# Residue changes in a nanobody against UPF0235 protein LVY65_04960

The target is UPF0235 protein LVY65_04960 from Sphingomonas.

Target sequence: MKRPDAGCAIAIRVTTRSSKPGIGDWRKDADGREELEIRVSAAPTDGEANAAVIKLLAKKLGIPRSSIEIVSGESSRHKRIALAIDEAELRTRLS

Starting nanobody, numbered sequentially rather than by an antibody scheme: QVQLVQSGGGLVQAGGSLRLSCAASVRLLFAFDTGWYRQAPGKQRELVADISSSGTTNYADSGKGRFTISRDNAKNTVYLQMNRLKPEDTAVYYCHAFLNVFGEFDAWGQGTQVTVSS

Backbone model:
């Protein structure tokens, strides 16, 4: 797989203070747009929850944390994440 | 918050060249669809060129064959190389970055004037 110039973005919905931390399922809204559910045990303090989200994604995807960037929604449970990985590969690794 | 800072515009004689630059505040700009738009006085803003997150380029007919969009992922910068400029290319040029995800998000650069004298 070759994609030094390729990346993707996903939308996520974060649940904080979860007793079952982990990466959940894709959910679709009424318009068919997808949001990945992510649960973290961290408090809703944005710095802690955001760090936990990046750590979980990095681990699940097998990529460095520097390849993951929250680009929107740093203070919201609805976040947009840019990633240095091809979208098809991201979908495969999250399945 | 995504910020886009443009440079490279100015006054140029017909037949000349300019390179526009757009530097982003995000580390992973290549995850965005990015592009250039322009707006001449009294006209609507129109697409000039774009490059997708996968690297696919698209050009409006007005600049096809003369304009080249590119990006430097290490510098988080998108460029528009404009060759064989014509007076009708005179406009304010805007860079644009877009994510087509839930709650669609976009950012615009501040605009740069390009003036092509005959």
């Amino acid at each position: 797989m070759k994609r030094p110039d390729a990346g993707c973005a996903i939308a996520i919905r974060v649940t904080t203070r979860s007793s079952k931390p982990g990466i959940g399922d894709w959910r679709k809204d009424a318009d068919g747009r997808e949001e990945l559910e992510i649960r973290v045990s961290a408090a809703p303090t944005d710095g802690e929850a955001n760090a936990a989200v990046i750590k979980l994604l990095a681990k699940k995807l097998g990529i460095p944390r520097s390849s993951i960037e929250i680009v929107s929604g740093e203070s919201s449970r609805h976040k947009r994440i840019a990633l240095a990985i091809d979208e098809a590969e991201l979908r495969t690794r999250l399945s | 918050q995504v910020q886009l800072v443009q440079s490279g515009g100015g006054l140029v004689q017909a037949g000349g060249s300019l390179r526009l630059s757009c530097a982003a505040s995000v580390r992973l700009l290549f995850a965005f669809d990015t592009g250039w738009y322009r707006q001449a006085p009294g006209k609507q803003r129109e697409l000039v060129a774009d490059i997708s997150s996968s690297g696919t380029t698209n050009y409006a007919d007005s600049g096809k064959g003369r304009f080249t969009i590119s990006r430097d992922n290490a510098k988080n910068t998108v460029y528009l190389q404009m060759n064989r400029l014509k007076p009708e290319d005179t406009a304010v040029y805007y860079c644009h970055a877009f994510l087509n995800v839930f709650g669609e998000f976009d950012a615009w650069g501040q605009g740069t004037q390009v003036t092509v004298s005959s």

Every structure and outcome here is a computed prediction, not a laboratory measurement.

## Asparagine 100 to lysine

The first change puts a positive charge in the binder's CDR3 loop, where Asn100 has no stable contact with the target. The predicted effect is neutral, and the parent sequence stays as it is. Lysine finds no partner either, which probably explains the indifference.

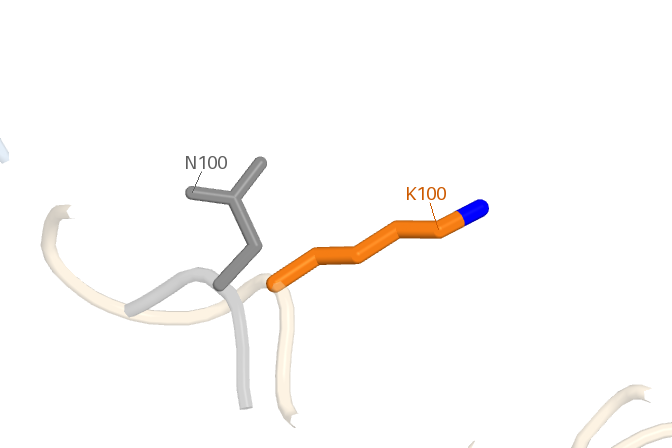
Asparagine 100 to lysine, with the old side chain gray and the new orange; target residues, blue in other close-ups, are too distant to appear. Each close-up shows one of several predicted models, with close polar atoms joined by dashes; the text follows the consensus of the predictions, so the two can differ.

## Alanine 31 to valine

In the binder's CDR1 loop, Ala31 rests against target Gly7 and Ala82. Changing it to valine has a positive predicted effect, and Val31 joins the parent sequence. Valine keeps both contacts and reaches target Cys8 and Ala9, so its branched side chain seems to fill space that alanine leaves empty.

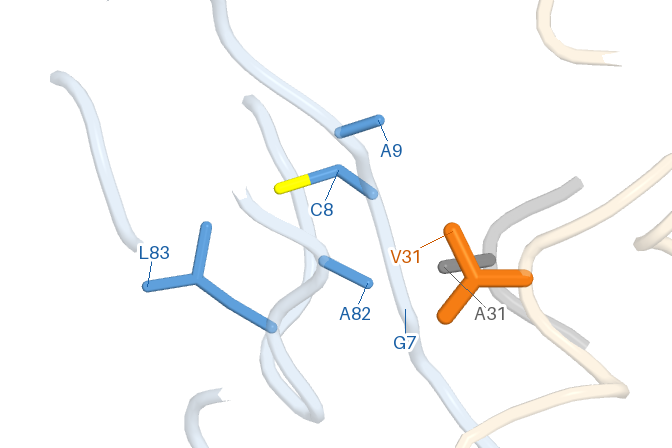
Alanine 31 to valine, beside target Gly7, Cys8, Ala9 and Ala82.

## Arginine 27 to asparagine, phenylalanine 32 to methionine, valine 101 to tyrosine

Binder Arg27 hydrogen-bonds to the backbone of target Ser66 and Ile68, while its own backbone bonds to Glu69. Binder Phe32 touches target Val71, and Val101 meets target Ile10 and Arg80. Replacing all three has a strongly negative predicted effect, and the variant is dropped. No reliable binding arrangement emerges, so the damage cannot be traced to one change.

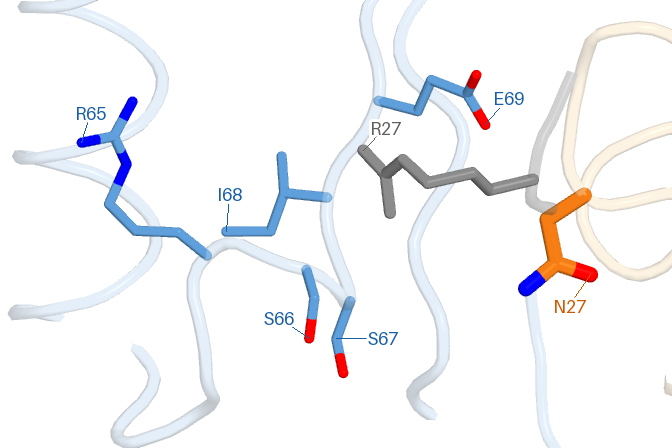
Arginine 27 to asparagine, overlaid on the parent's pose near target Ser66, Ile68 and Glu69.

## Phenylalanine 32 to glycine

This variant removes only the binder ring that lies against target Val71. The predicted effect is strongly negative, and Phe32 stays. The nanobody can no longer be placed with confidence, plausibly because glycine both gives up hydrophobic packing and loosens CDR1.

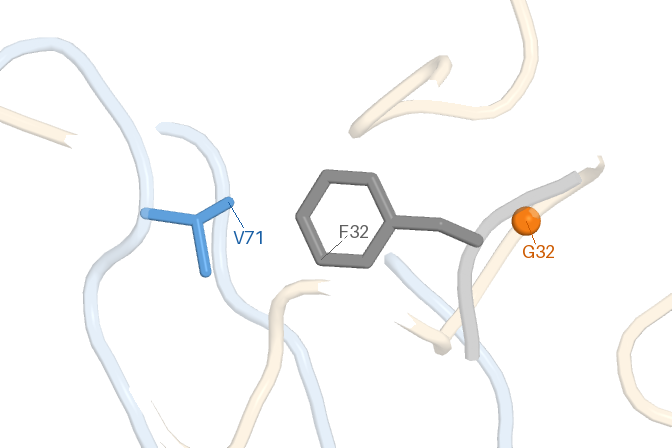
Phenylalanine 32 to glycine, overlaid on the parent's pose beside target Val71.

## Valine 101 to alanine

Alanine shortens binder Val101, which touches target Ile10 and Arg80. The predicted effect is negligible, and valine is retained. Ala101 settles against target Ala9. Nearby, binder Phe102 trades target Arg33 for Ala9, and Glu104 gains a salt bridge to target Arg80. These adjustments may offset the lost packing.

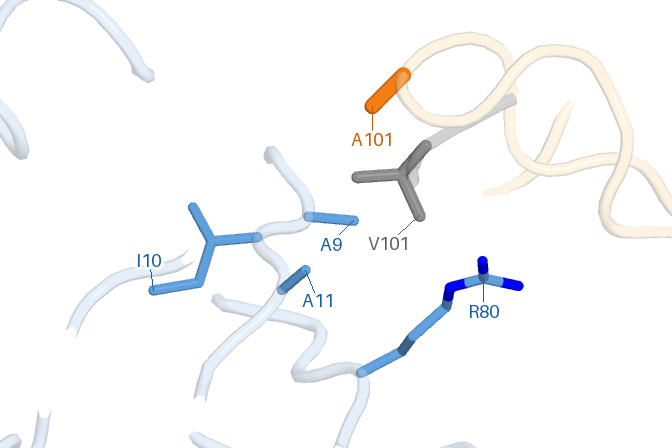
Valine 101 to alanine, with target Ala9, Ile10, Ala11 and Arg80.

## Phenylalanine 98 to serine, phenylalanine 102 to proline, phenylalanine 105 to tyrosine

Of these CDR3 residues, Phe98 has no lasting target contact and Phe105 touches target Ser72. Phe102 lies against target Ala11, Asp29, Arg33 and Glu35, and its backbone hydrogen-bonds to Arg80. Together the changes have a positive predicted effect, and all enter the parent sequence.

Pro102 keeps the backbone bond and the contacts with target Ala11 and Arg33, Tyr105 adds packing against target Arg80, and Ser98 remains unengaged. Proline may stiffen the loop while tyrosine extends the interface, but neither is tested alone.

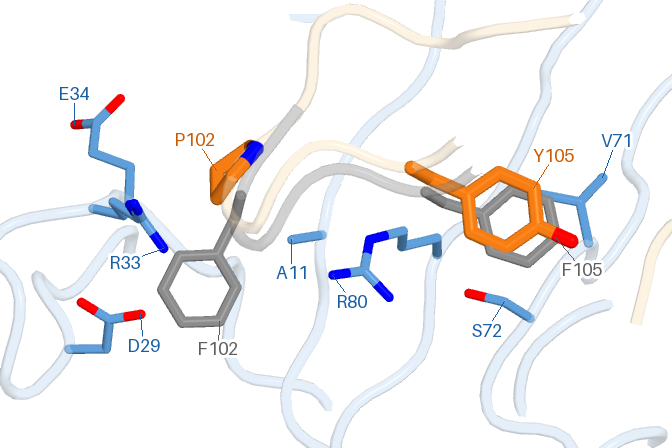
Phenylalanine 102 to proline and phenylalanine 105 to tyrosine, with target Ala11, Arg33, Ser72 and Arg80.

## Phenylalanine 30 to methionine, leucine 99 to methionine

Binder Phe30 covers target loop residues Asp5, Ala6, Gly7 and Ala84, while Leu99 touches target Ala9. With both turned to methionine, the predicted effect is strongly negative, and neither is kept. Met30 holds only target Ala84, although Met99 adds target Val71 and Arg80. Losing the broad ring may outweigh those additions.

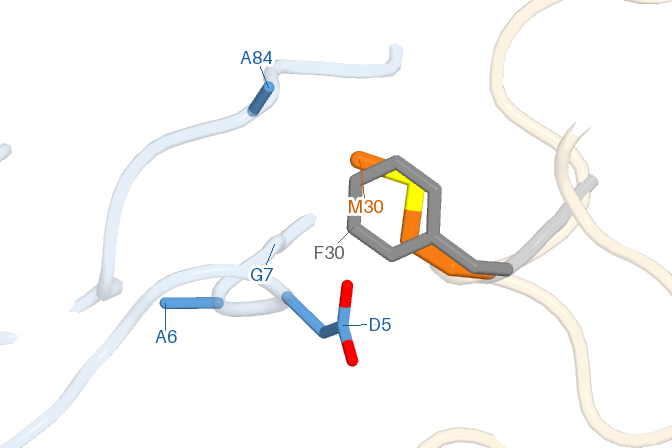
Phenylalanine 30 to methionine, with target Asp5, Ala6, Gly7 and Ala84.

## Valine 31 to tyrosine, glycine 103 to tyrosine

Binder Val31 sits against target Gly7, Cys8 and Ala82, and Gly103 grazes target Arg33 and Arg80. The two tyrosines have a strongly negative predicted effect and are discarded. The variant's placement is uncertain; either ring could be too bulky for its site.

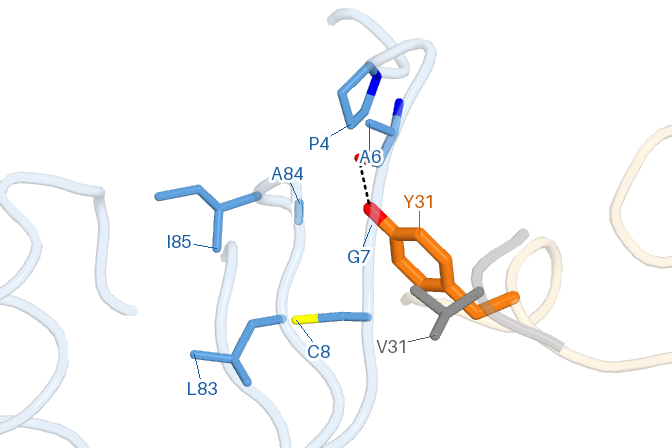
Valine 31 to tyrosine, near target Gly7, Cys8, Leu83 and Ala84.

## Arginine 27 to tryptophan, leucine 28 to tryptophan

Both binder residues hydrogen-bond through their backbones to target Glu69, and Leu28 also nestles against target Ile68, Ala82 and Leu83. The predicted effect is strongly negative, leaving the parent sequence unchanged. The nanobody docks differently: Trp27 takes over much of leucine's site, Trp28 shifts toward target Val71, and the hydrogen bonds at both positions vanish. The original arrangement apparently cannot hold both large rings.

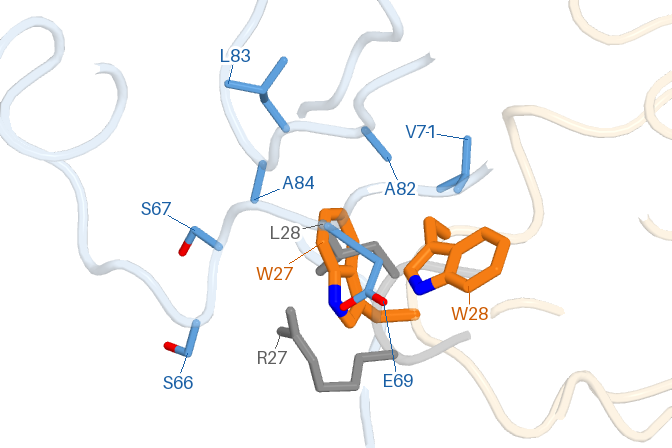
Arginine 27 and leucine 28 to tryptophan, with target Ser67, Glu69, Val71 and Ala82.

## Valine 26 to isoleucine, leucine 28 to proline

Binder Val26 touches target Glu69 and Val71, next to the backbone bond between Leu28 and target Glu69. This pair of changes is strongly negative in predicted effect and is set aside. No dependable pose results. Proline lacks an amide hydrogen and restricts the backbone, making it the likelier cause, though it is not isolated.

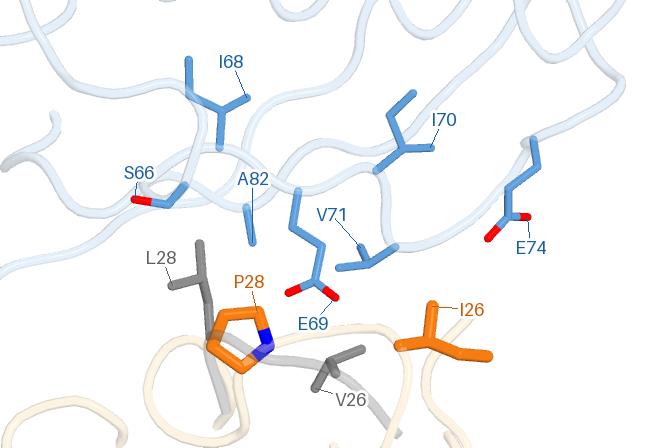
Valine 26 to isoleucine and leucine 28 to proline, overlaid on the parent's pose near target Ile68, Glu69 and Val71.

## Valine 101 to leucine, glycine 103 to arginine

Binder Val101 now contacts target Ala9, Ile10 and Arg80, while Gly103 only brushes target Arg33 and Arg80. The predicted effect is neutral, so the parent sequence stands. Arg103 gains a salt bridge to target Glu35, a backbone bond to Arg80 and contact with Ala11, but approaches the like charge of Arg33. Meanwhile Leu101 scarcely reaches target Ala9, and Pro102 loses target Ala11. Gains and costs appear to cancel.

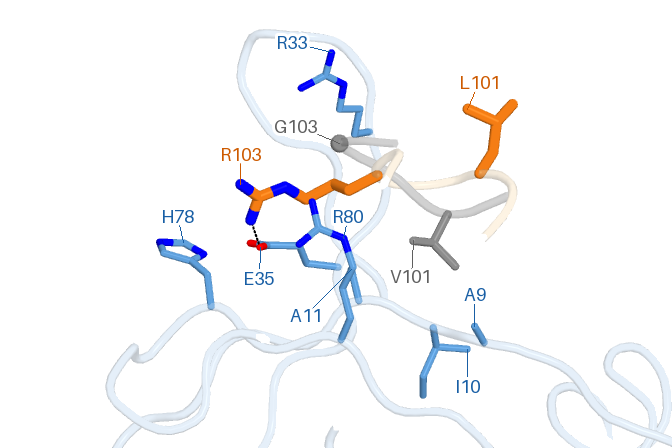
Valine 101 to leucine and glycine 103 to arginine, with target Ala9, Arg33, Glu35 and Arg80.

## Phenylalanine 30 to serine

A small polar group replaces the binder ring spanning target Asp5, Ala6, Gly7 and Ala84. The predicted effect is negative, and Phe30 remains. Serine makes no persistent contact, suggesting that these loops need a broad side chain to reach across them.

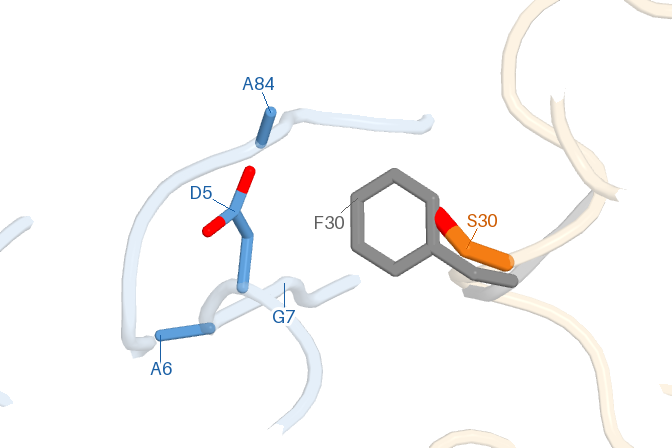
Phenylalanine 30 to serine, with target Asp5, Ala6, Gly7 and Ala84.

## Leucine 28 to phenylalanine, valine 31 to leucine, serine 98 to arginine

Three binder side chains grow. Leu28 contacts target Ile68, Glu69, Ala82 and Leu83; Val31 contacts target Gly7, Cys8 and Ala82; Ser98 has no regular partner. The variant is rejected for a strongly negative predicted effect.

Leu31 keeps valine's contacts and Arg98 makes none, but Phe28 loses the backbone bond to target Glu69. Binder Arg27, Phe30 and Phe32 also lose packing, which suggests a displaced CDR1.

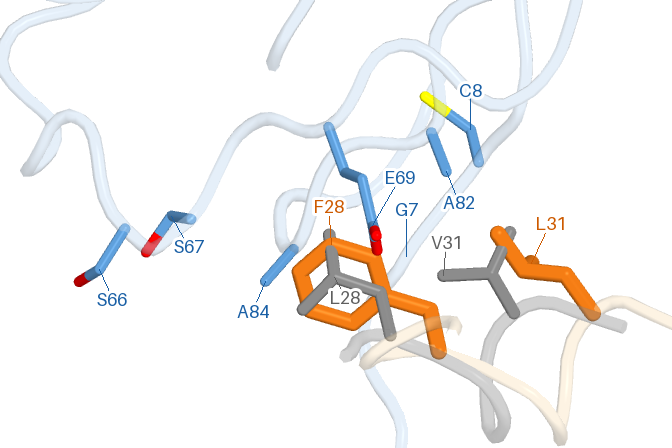
Leucine 28 to phenylalanine and valine 31 to leucine, with target Gly7, Cys8, Glu69 and Ala82.

## Asparagine 100 to lysine, glutamate 104 to glycine

Binder Asn100 still lacks a stable contact, and Glu104 now only skims target Arg80. Here the predicted effect is positive, and both changes are carried forward. Lys100 lightly touches target Ala9, and the Gly104 backbone hydrogen-bonds to target Arg80. Since lysine alone is neutral in the starting sequence, glycine's flexibility may be what helps, but the glycine is never tested separately.

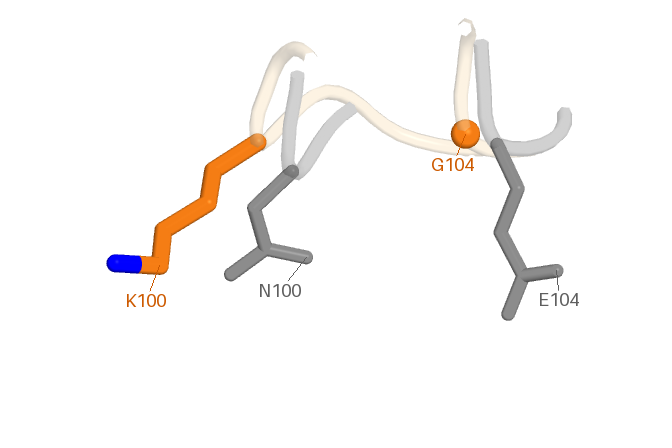
Asparagine 100 to lysine and glutamate 104 to glycine, with no target residue near enough to draw.

## Leucine 28 to phenylalanine

Binder Leu28, lodged among target Ser67, Ile68, Glu69, Ala82 and Leu83, now changes alone. The predicted effect is strongly negative, and leucine is kept. Phe28 exchanges target Leu83 for Ala84 and loses the backbone bond to Glu69. Binder Val26 and Phe30 lose packing too, although Pro102 gains a backbone bond to target Arg80. The ring probably pries CDR1 from the target strand, so hydrophobicity without the matching shape seems insufficient.

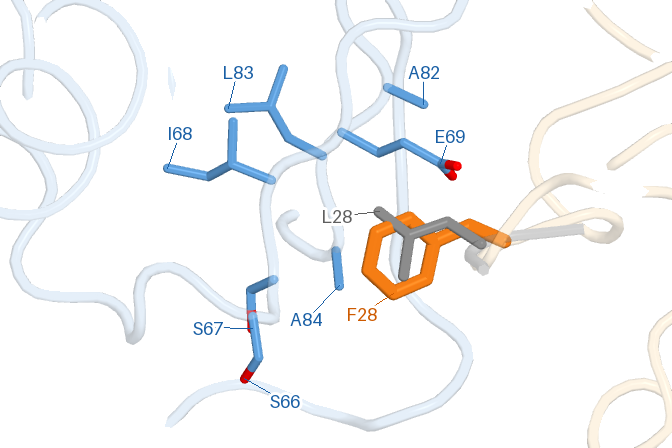
Leucine 28 to phenylalanine, with target Ile68, Glu69, Ala82, Leu83 and Ala84.

## Leucine 28 to arginine, phenylalanine 30 to serine, lysine 100 to asparagine

Polar residues replace binder Leu28, beside target Glu69 and Leu83, and Phe30, over target Asp5 to Gly7 and Ala84. Lys100, which grazes target Ala9, reverts. A strongly negative predicted effect leaves the parent sequence in place.

Arg28 and Ser30 hydrogen-bond to the backbones of target Pro4 and Asp5, respectively, but position 28 loses its bond to target Glu69. Binder Arg27, Val31 and Val101 also shed contacts. The new polar bonds seem a poor substitute for hydrophobic packing.

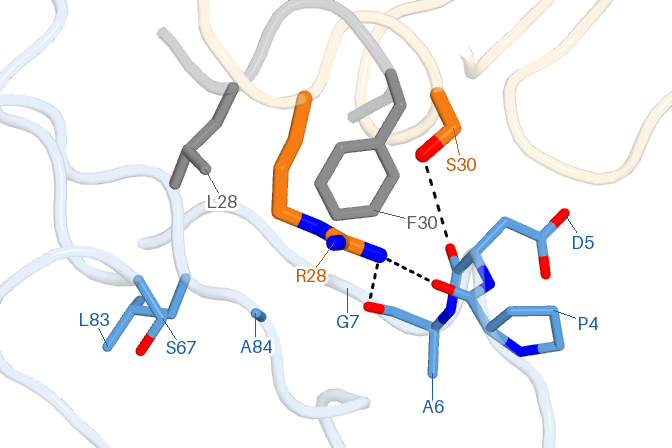
Leucine 28 to arginine and phenylalanine 30 to serine, with target Pro4, Asp5 and Ala84.

## The final design and what the target wants

The best design carries Val31, Ser98, Lys100, Pro102, Gly104 and Tyr105. Their combined predicted effect relative to the start is strongly positive, and the interface is modelled with confidence.

Final sequence: QVQLVQSGGGLVQAGGSLRLSCAASVRLLFVFDTGWYRQAPGKQRELVADISSSGTTNYADSGKGRFTISRDNAKNTVYLQMNRLKPEDTAVYYCHASLKVPGGYDAWGQGTQVTVSS

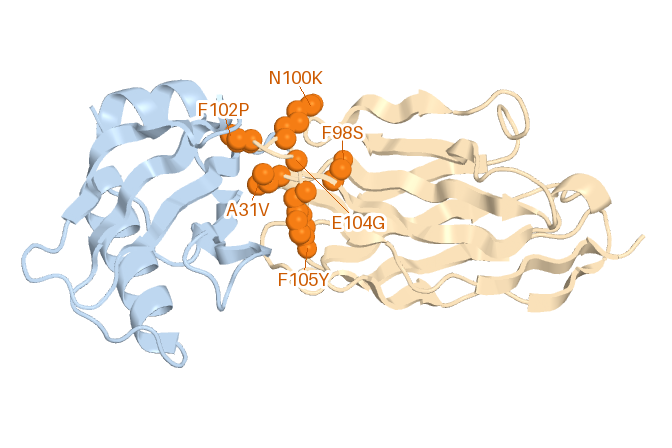
The final complex, with the target pale blue, the binder pale orange and the changed side chains as orange spheres.

The predictions favor a closely fitted CDR1 whose backbone, at Arg27 and Leu28, hydrogen-bonds to target Glu69. They favor leucine at binder position 28, phenylalanine at 30 over the target's loops, a compact valine at 31, and phenylalanine at 32 against target Val71. Every variant that replaces Leu28 fares far worse, though only phenylalanine is tested alone. Extra bulk there, or loss of either neighboring ring, is best avoided.

CDR3 appears more forgiving. The favored loop places Leu99 and Val101 against target Ala9, Pro102 against target Arg33, and both Tyr105 and the Gly104 backbone against target Arg80, although the evidence for the last three binder residues comes from combined changes. Position 101 tolerates alanine, while 98 and 100 contribute little direct contact. Throughout, new contacts bring no predicted gain in variants that disturb the packing and backbone bonds of CDR1.